Interviewer: The starting design is a nanobody modelled against a DUF6894 family protein from Methylobacterium.

Target sequence: MPRYFFHFRDDHGSLGHVDTVLPDSGAARLAAIKMMGKVLSGEAEKMTLSEMWHLEVVDGAEAPVFALQIHSTSTGRNRRLAN

Starting nanobody: QVQLVESGGGLVQPGGSLRLSCAASGSTDNIYRIGWYRQAPGEQRESVASMNSRGRTDYADSVKGRFTISRDNAKNTVALQMNSLKPEDTAVYYCHALVFENPDLVEYWGQGTQVTVSS

Co-folded model of the target and the binder:
Amino acid sequence: MPRYFFHFRDDHGSLGHVDTVLPDSGAARLAAIKMMGKVLSGEAEKMTLSEMWHLEVVDGAEAPVFALQIHSTSTGRNRRLAN
Amino acid sequence: QVQLVESGGGLVQPGGSLRLSCAASGSTDNIYRIGWYRQAPGEQRESVASMNSRGRTDYADSVKGRFTISRDNAKNTVALQMNSLKPEDTAVYYCHALVFENPDLVEYWGQGTQVTVSS
């Protein structure tokens, strides 16, 4: 089974990383989405919020498998649609 | 797996100080966030103070300037220094951690320690 590497960041830098063996890239994507959901739930109660979270999944060859970005905006700044 | 054990609770007069400690044991290398929640009788549990893996702190407005969270990575302990205590700080204080456990993010709670601020 392939090994996948999960890199978690916010707008201030790396917050952690893990790696594990999973059956395929579909399993890795599901794990990434579940991890991000729990991170956001834990952040919901904090008074200081990051403006961006990023989770990147790569395989053993460092090839991209999946990426997820969450942006938050709490002011009247103009918002862009794109990464 | 992670285990969290609190200590340092007790009875103190208004204006006094207490220092809570949380010892984390087990697979502690991947703690994403660790800190303190509190719950008073009849109230919802609320976040008090926490620290992420980079050391960035977060405090509830009601405790800013009075409480300080700190972490000793060598001892795997997280401490809450509570100064200028008020009766409204009376609650059970819980250590709480979010931990990366492949491929999941798992929540852990301590059993809680009572803090009572009263004359």

How does it sit?

Designer: It spans a stretch of strand, a neighbouring helix and the loop beyond. CDR1 reaches the target's Leu15, Val39 and Glu43, while CDR2 meets His12 to Leu15 and the loop from Lys46 to Thr48. CDR3 lies across strand and helix, and framework residues reach Glu45 and Lys46. Numbering runs sequentially along each chain, not by an antibody scheme. All structures and outcomes here are computed predictions, not laboratory measurements.

Interviewer: Take D58F. The binder's Asp58, in CDR2, rests against the target's Lys46 and hydrogen bonds to Thr48 and the backbone of Met47 and Thr48.

Designer: The mutation is predicted to be tolerated, with no real gain, so the starting design remains the running best. Phenylalanine keeps the Lys46 contact but loses those bonds, and framework bonds to Glu45 and Lys46 go too. The contacts don't explain why this costs so little.

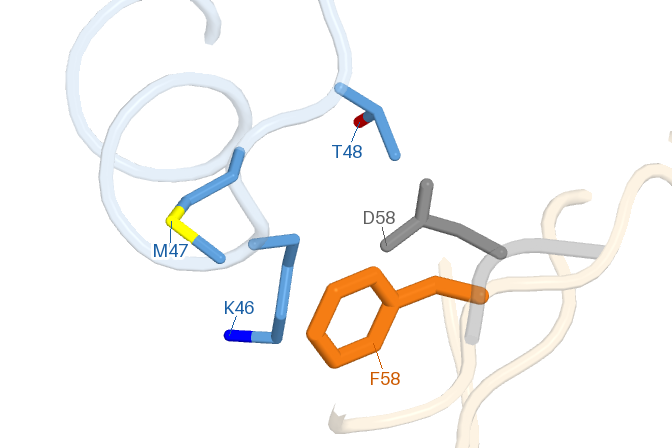
D58F beside the target's Lys46, Met47 and Thr48, with the old side chain gray, the new one orange and target residues blue. In every panel, a dashed line is a polar contact in that particular model; the description keeps to bonds found in a majority of the models.

Interviewer: What about L98Y in CDR3? Leu98 only grazes Gly42 on the target's helix.

Designer: It is expected to enhance affinity and becomes the running best. Tyrosine lies against Gly42 and hydrogen bonds to Glu45. The binder's Arg33 also gains a salt bridge to Glu45 and a bond to the Gly42 backbone, though bonds to Lys46 and Leu15 are lost elsewhere. Glycine leaves the helix surface open, which probably suits a flat ring with a polar tip.

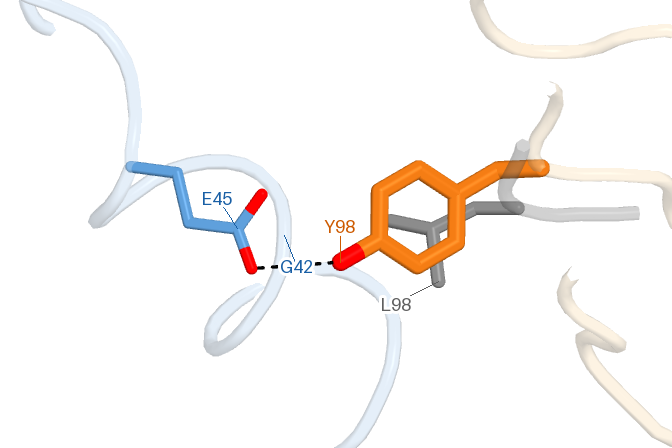
L98Y with the target's Gly42 and Glu45.

Interviewer: And D104F? Asp104, in CDR3, forms a salt bridge with the target's Lys38.

Designer: That is predicted to be very damaging, and Asp104 stays. Phenylalanine merely brushes Met35, and the binder's Arg33 loses its links to Gly42 and Glu45. The likely problem is giving up a charge pair for a ring with little to rest on.

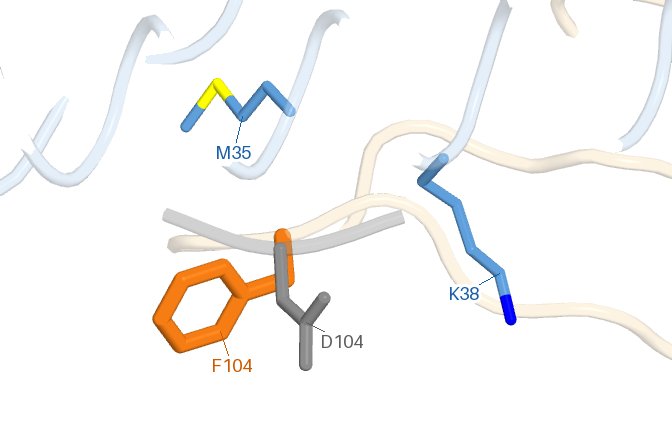
D104F with the target's Met35 and Lys38.

Interviewer: In CDR1, Tyr32 sits against the target's Leu15 and Val39 and hydrogen bonds to Glu43. What does Y32L do?

Designer: It comes out far behind in the prediction and is dropped. The mutant has no reliable modelled placement, so its contacts can't be read. Leucine has neither a flat ring nor a polar group, and this spot between strand and helix may need one or both.

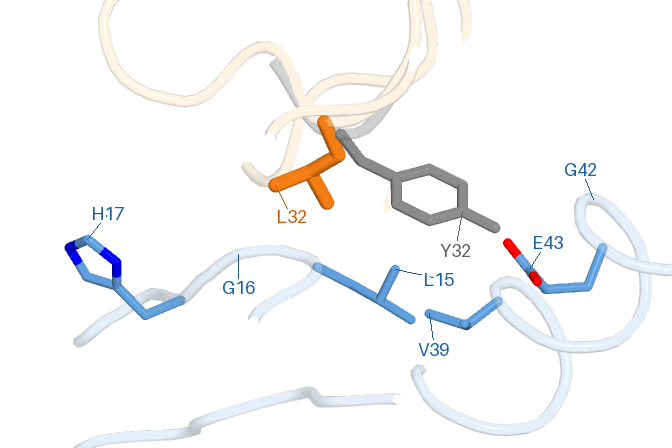
Y32L, laid onto the earlier design's pose, with the target's Leu15, Val39 and Glu43.

Interviewer: How does D104V fare, again replacing the binder's partner for Lys38?

Designer: It is expected to reduce affinity, though less than phenylalanine, and isn't kept. Valine also just skims Met35, and Arg33 again lets go of Gly42 and Glu45. Large and small hydrophobic replacements both lose the salt bridge, which suggests that the charge matters.

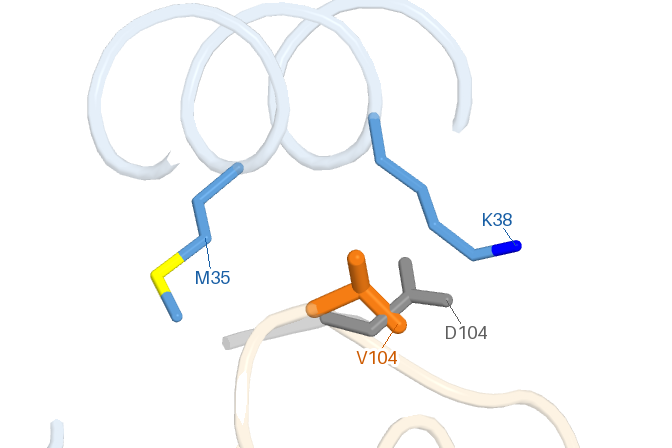
D104V with the target's Met35 and Lys38.

Interviewer: Consider D58Q. In the running best, Asp58 contacts the target's Lys46 and Met47 and bonds to the backbone of Met47 and Thr48.

Designer: This is expected to hurt, so aspartate remains. Glutamine settles against Leu49 without the backbone bonds, and Arg33 loses Gly42 and Glu45. The longer side chain may fit this loop poorly, although phenylalanine lost those bonds without penalty in the starting design.

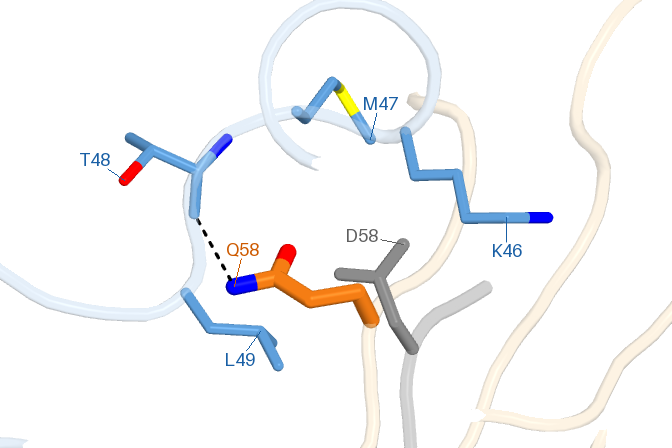
D58Q with the target's Lys46, Met47, Thr48 and Leu49.

Interviewer: Also in CDR2, Arg54 lies along the target's Gly13 and Ser14. What happens with R54Y?

Designer: The mutant comes out ahead in the prediction and is the new running best. Tyrosine keeps those contacts, extends over His12 and Asp10, and hydrogen bonds to Asp10. Next door, the binder's Ser53 gains bonds to the backbone of Ser14 and Leu15. A rigid ring probably covers this turn better than a flexible arginine.

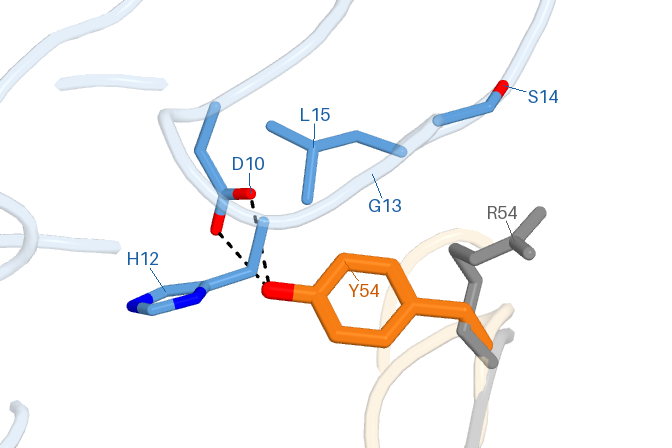
R54Y with the target's Asp10, His12, Gly13 and Ser14.

Interviewer: Now T57W, Y59I, N102S and L105I together. In CDR2, Thr57 has no stable contact and Tyr59 grazes the target's Met47. In CDR3, Asn102 touches Thr20 and bonds to the Asp19 backbone, while Leu105 leans on Lys38 and Val39.

Designer: The combination is predicted to be damaging, and none of it is kept. Trp57 and Ile59 hardly engage the target. Ser102 meets Val18 and Thr20 without the Asp19 bond, and Ile105 adds Met35 and a backbone bond to Lys38. However, the binder's Arg33 and Tyr98 both lose Glu45. That may outweigh the gains, but no single mutation can be blamed.

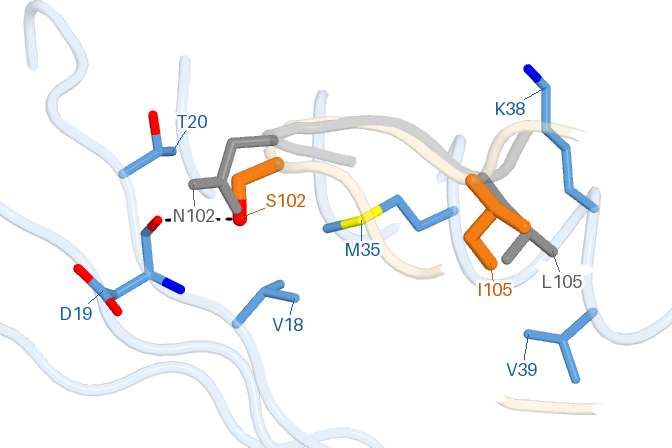
L105I and N102S with the target's Val18, Asp19, Thr20, Met35, Lys38 and Val39.

Interviewer: What about Y32H, replacing the tyrosine that touches the target's Leu15, Val39 and Glu43?

Designer: The prediction is essentially unchanged, and the running best keeps tyrosine. Histidine gives up Val39 and Glu43 but stays against Leu15 and bonds to its backbone, while the binder's Arg33 sits near the like-charged Lys46. Taken with leucine, this suggests that a ring able to hydrogen bond matters more than the particular bond to Glu43.

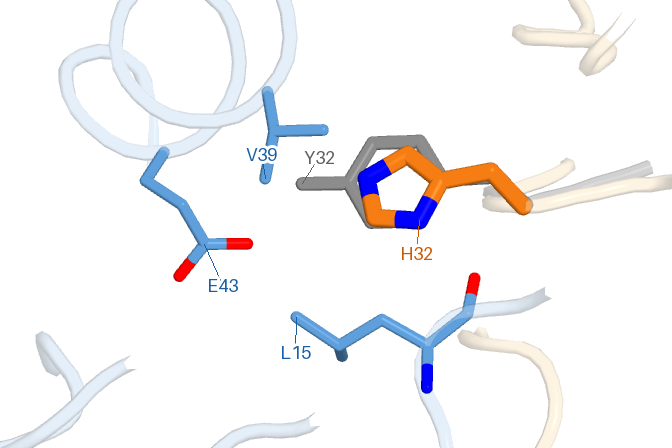
Y32H with the target's Leu15, Val39 and Glu43.

Interviewer: Pro103, in CDR3, rests on Ala31 of the target's helix. How does P103A do?

Designer: It is predicted to be advantageous and joins the running best. Alanine makes only glancing contact with Val18, Thr20, Ala31 and Met35, so added contact doesn't explain it. Perhaps a small residue without proline's backbone constraint lets the loop settle more comfortably.

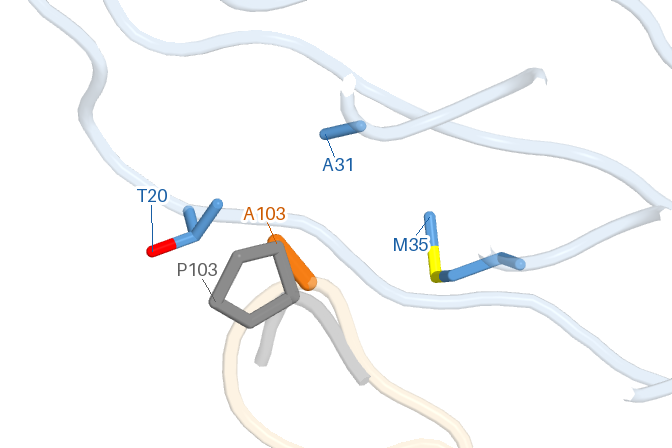
P103A with the target's Thr20, Ala31 and Met35.

Interviewer: Take I31F, Y98G, F100L and N102T together. The binder's Ile31 brushes Leu15, and Tyr98 holds Gly42 and Glu45. Phe100 nestles among Phe8, Gly16, Val18 and Val39, and Asn102 now only grazes Val18.

Designer: This mutant is expected to reduce affinity sharply and is discarded. Phe31 and Thr102 touch the target lightly, Gly98 makes no lasting contact, and Leu100 trades Val39 for His17. The binder's Arg33 also loses Glu43 and Lys46. Removing the rings at 98 and 100 is a plausible cause, though the effects can't be separated.

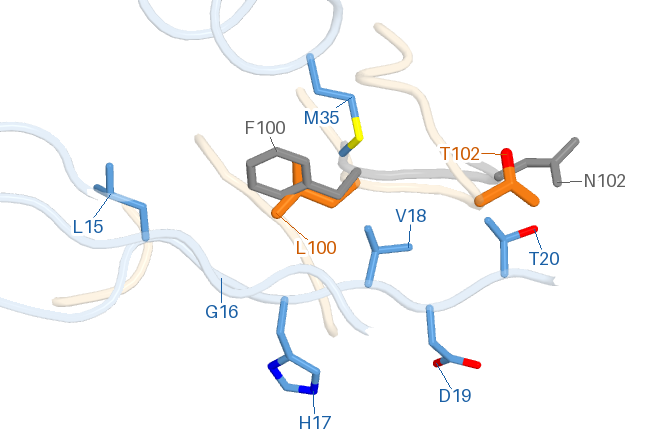
F100L and N102T with the target's Gly16, His17, Val18, Asp19, Thr20 and Met35.

Interviewer: And F100W alone, where Phe100 meets the target's Phe8, Gly16, Val18 and Val39?

Designer: It falls far behind in the prediction, so phenylalanine stays. Tryptophan loses Gly16 but reaches Met35 and bonds to the Leu15 backbone, and the binder's Asn30 gains a bond to the His17 backbone. The contacts alone don't account for so large a drop. The bigger ring may sit badly in a hollow sized for phenylalanine.

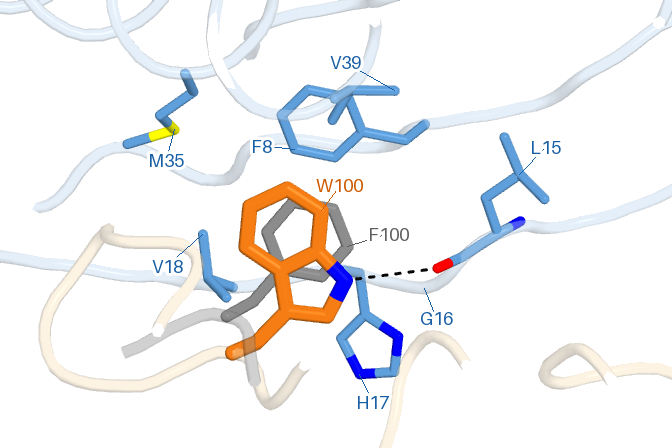
F100W with the target's Phe8, Leu15, Gly16, Val18, Met35 and Val39.

Interviewer: What of N30S, R56A, E101R and N102A together? Asn30 in CDR1 skims the target's His17, and Arg56 in CDR2 hydrogen bonds to His12. Glu101 and Asn102 in CDR3 just reach Val18.

Designer: The set is expected to help, and all of it enters the running best. Ser30 bonds to the His17 backbone, and the binder's Tyr32 gains a bond to the Glu43 backbone. Ala56 lets go of His12, while Arg101 and Ala102 stay peripheral. The backbone bonds may contribute, but no individual mutation can take the credit.

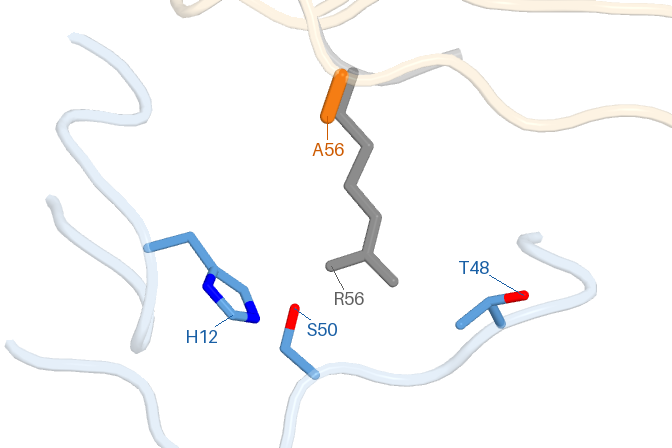
R56A with the target's His12, Thr48 and Ser50.

Interviewer: How about D58L? Asp58 still touches the target's Lys46 and Met47 and bonds to the loop's backbone.

Designer: The prediction puts it behind, and it isn't carried forward. Leucine retains only Lys46. The framework gains bonds to Lys46, but Tyr32 loses contacts with Glu43, and Arg33 its bond to Gly42. A change at this loop seems to disturb the hold on the helix too.

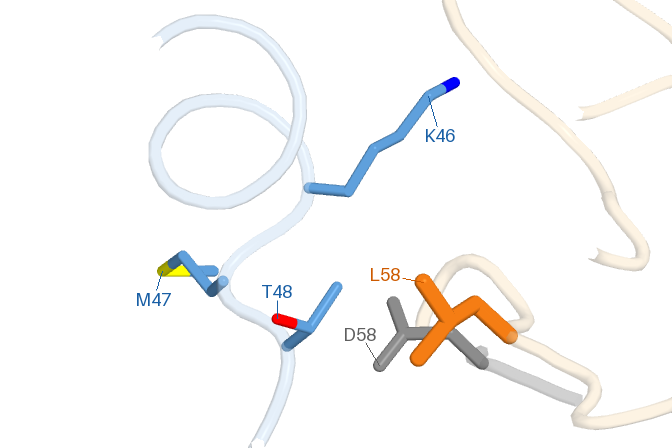
D58L with the target's Lys46, Met47 and Thr48.

Interviewer: Ala103 lightly touches the target's Thr20, Ala31 and Met35. What does A103V do?

Designer: It is expected to hurt, so alanine stays. Valine presses against Ala31 and Met35, and the binder's Phe100 also picks up Met35. Proline and valine both make firmer contact than alanine yet trail it, suggesting that this position favors a small, unbranched side chain.

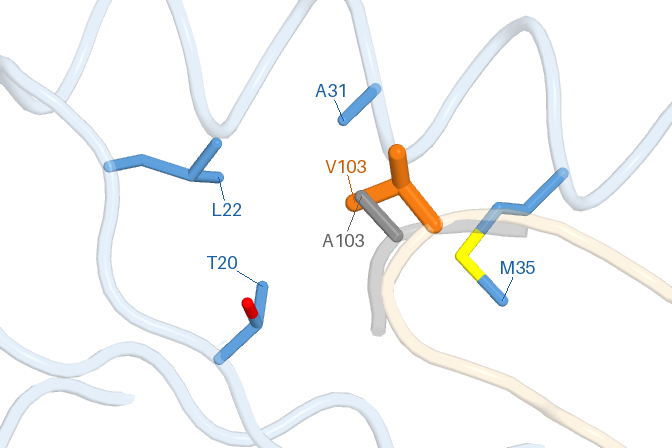
A103V with the target's Thr20, Leu22, Ala31 and Met35.

Interviewer: And D58P, replacing the aspartate that holds the target's loop from Lys46 to Thr48?

Designer: That is predicted to be damaging and is set aside. Proline only skirts Lys46 and Thr48 and makes no bonds to the loop. The binder's Tyr37 gains contact with Glu45 and Lys46, but Tyr32 loses Val39 and its bond to the Glu43 backbone. As with glutamine and leucine, the interface seems to shift at CDR1's expense.

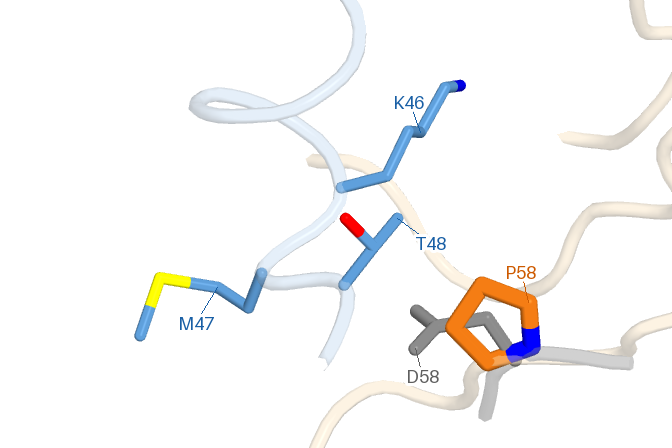
D58P with the target's Lys46, Met47 and Thr48.

Interviewer: What about A102H? Ala102 brushes the target's Val18, Thr20 and Met35.

Designer: It comes out level in the prediction, leaving the running best as it is. Histidine grazes Val18 and Thr20, while the binder's Arg33 loses its salt bridge to Glu43 and Asp58 its bond to the Thr48 backbone. Position 102 probably lies at the edge, with room to spare.

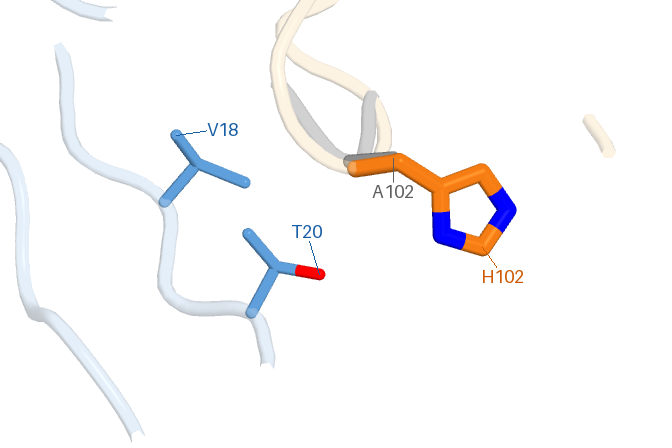
A102H with the target's Val18 and Thr20.

Interviewer: Which design is best overall?

Designer: The one carrying N30S, R54Y, R56A, L98Y, E101R, N102A and P103A. It comes out far ahead of the start in the prediction, with a confidently modelled interface.

Final sequence: QVQLVESGGGLVQPGGSLRLSCAASGSTDSIYRIGWYRQAPGEQRESVASMNSYGATDYADSVKGRFTISRDNAKNTVALQMNSLKPEDTAVYYCHAYVFRAADLVEYWGQGTQVTVSS

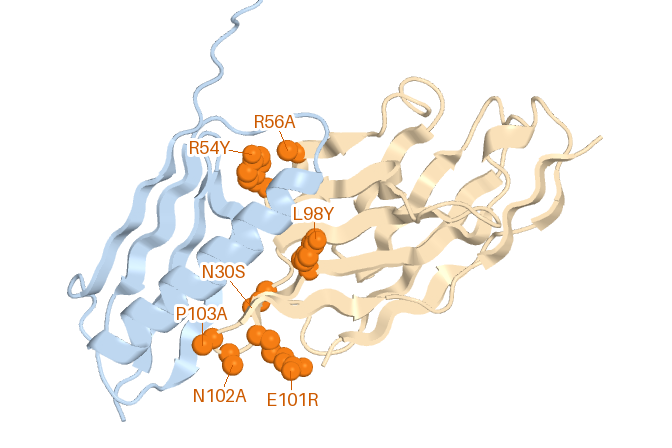
The final complex, with the target pale blue, the binder pale orange and side chains that differ from the start as orange spheres.

Interviewer: What does this target want from a binder?

Designer: The predictions favor well-fitted rings supported by polar contacts. On the binder, that means phenylalanine at 100 between strand and helix, tyrosine or histidine at 32 beside the target's Leu15, tyrosine at 54 reaching Asp10, and tyrosine at 98 over Gly42 and Glu45.

They also favor the binder's Asp104 opposite Lys38 and a small alanine at 103. Asp58 suits the loop backbone, though phenylalanine was tolerated in the starting design. Arg33, pairing with the target's Glu43 and Glu45, and Leu105, against Lys38 and Val39, look supportive, but neither is varied alone.

The changes they disfavor are hydrophobic replacements at 104, leucine at 32, tryptophan at 100, valine at 103, and glutamine, leucine or proline at 58. Added contact is no guarantee of better predicted binding, especially when it loosens the hold on the target's helix.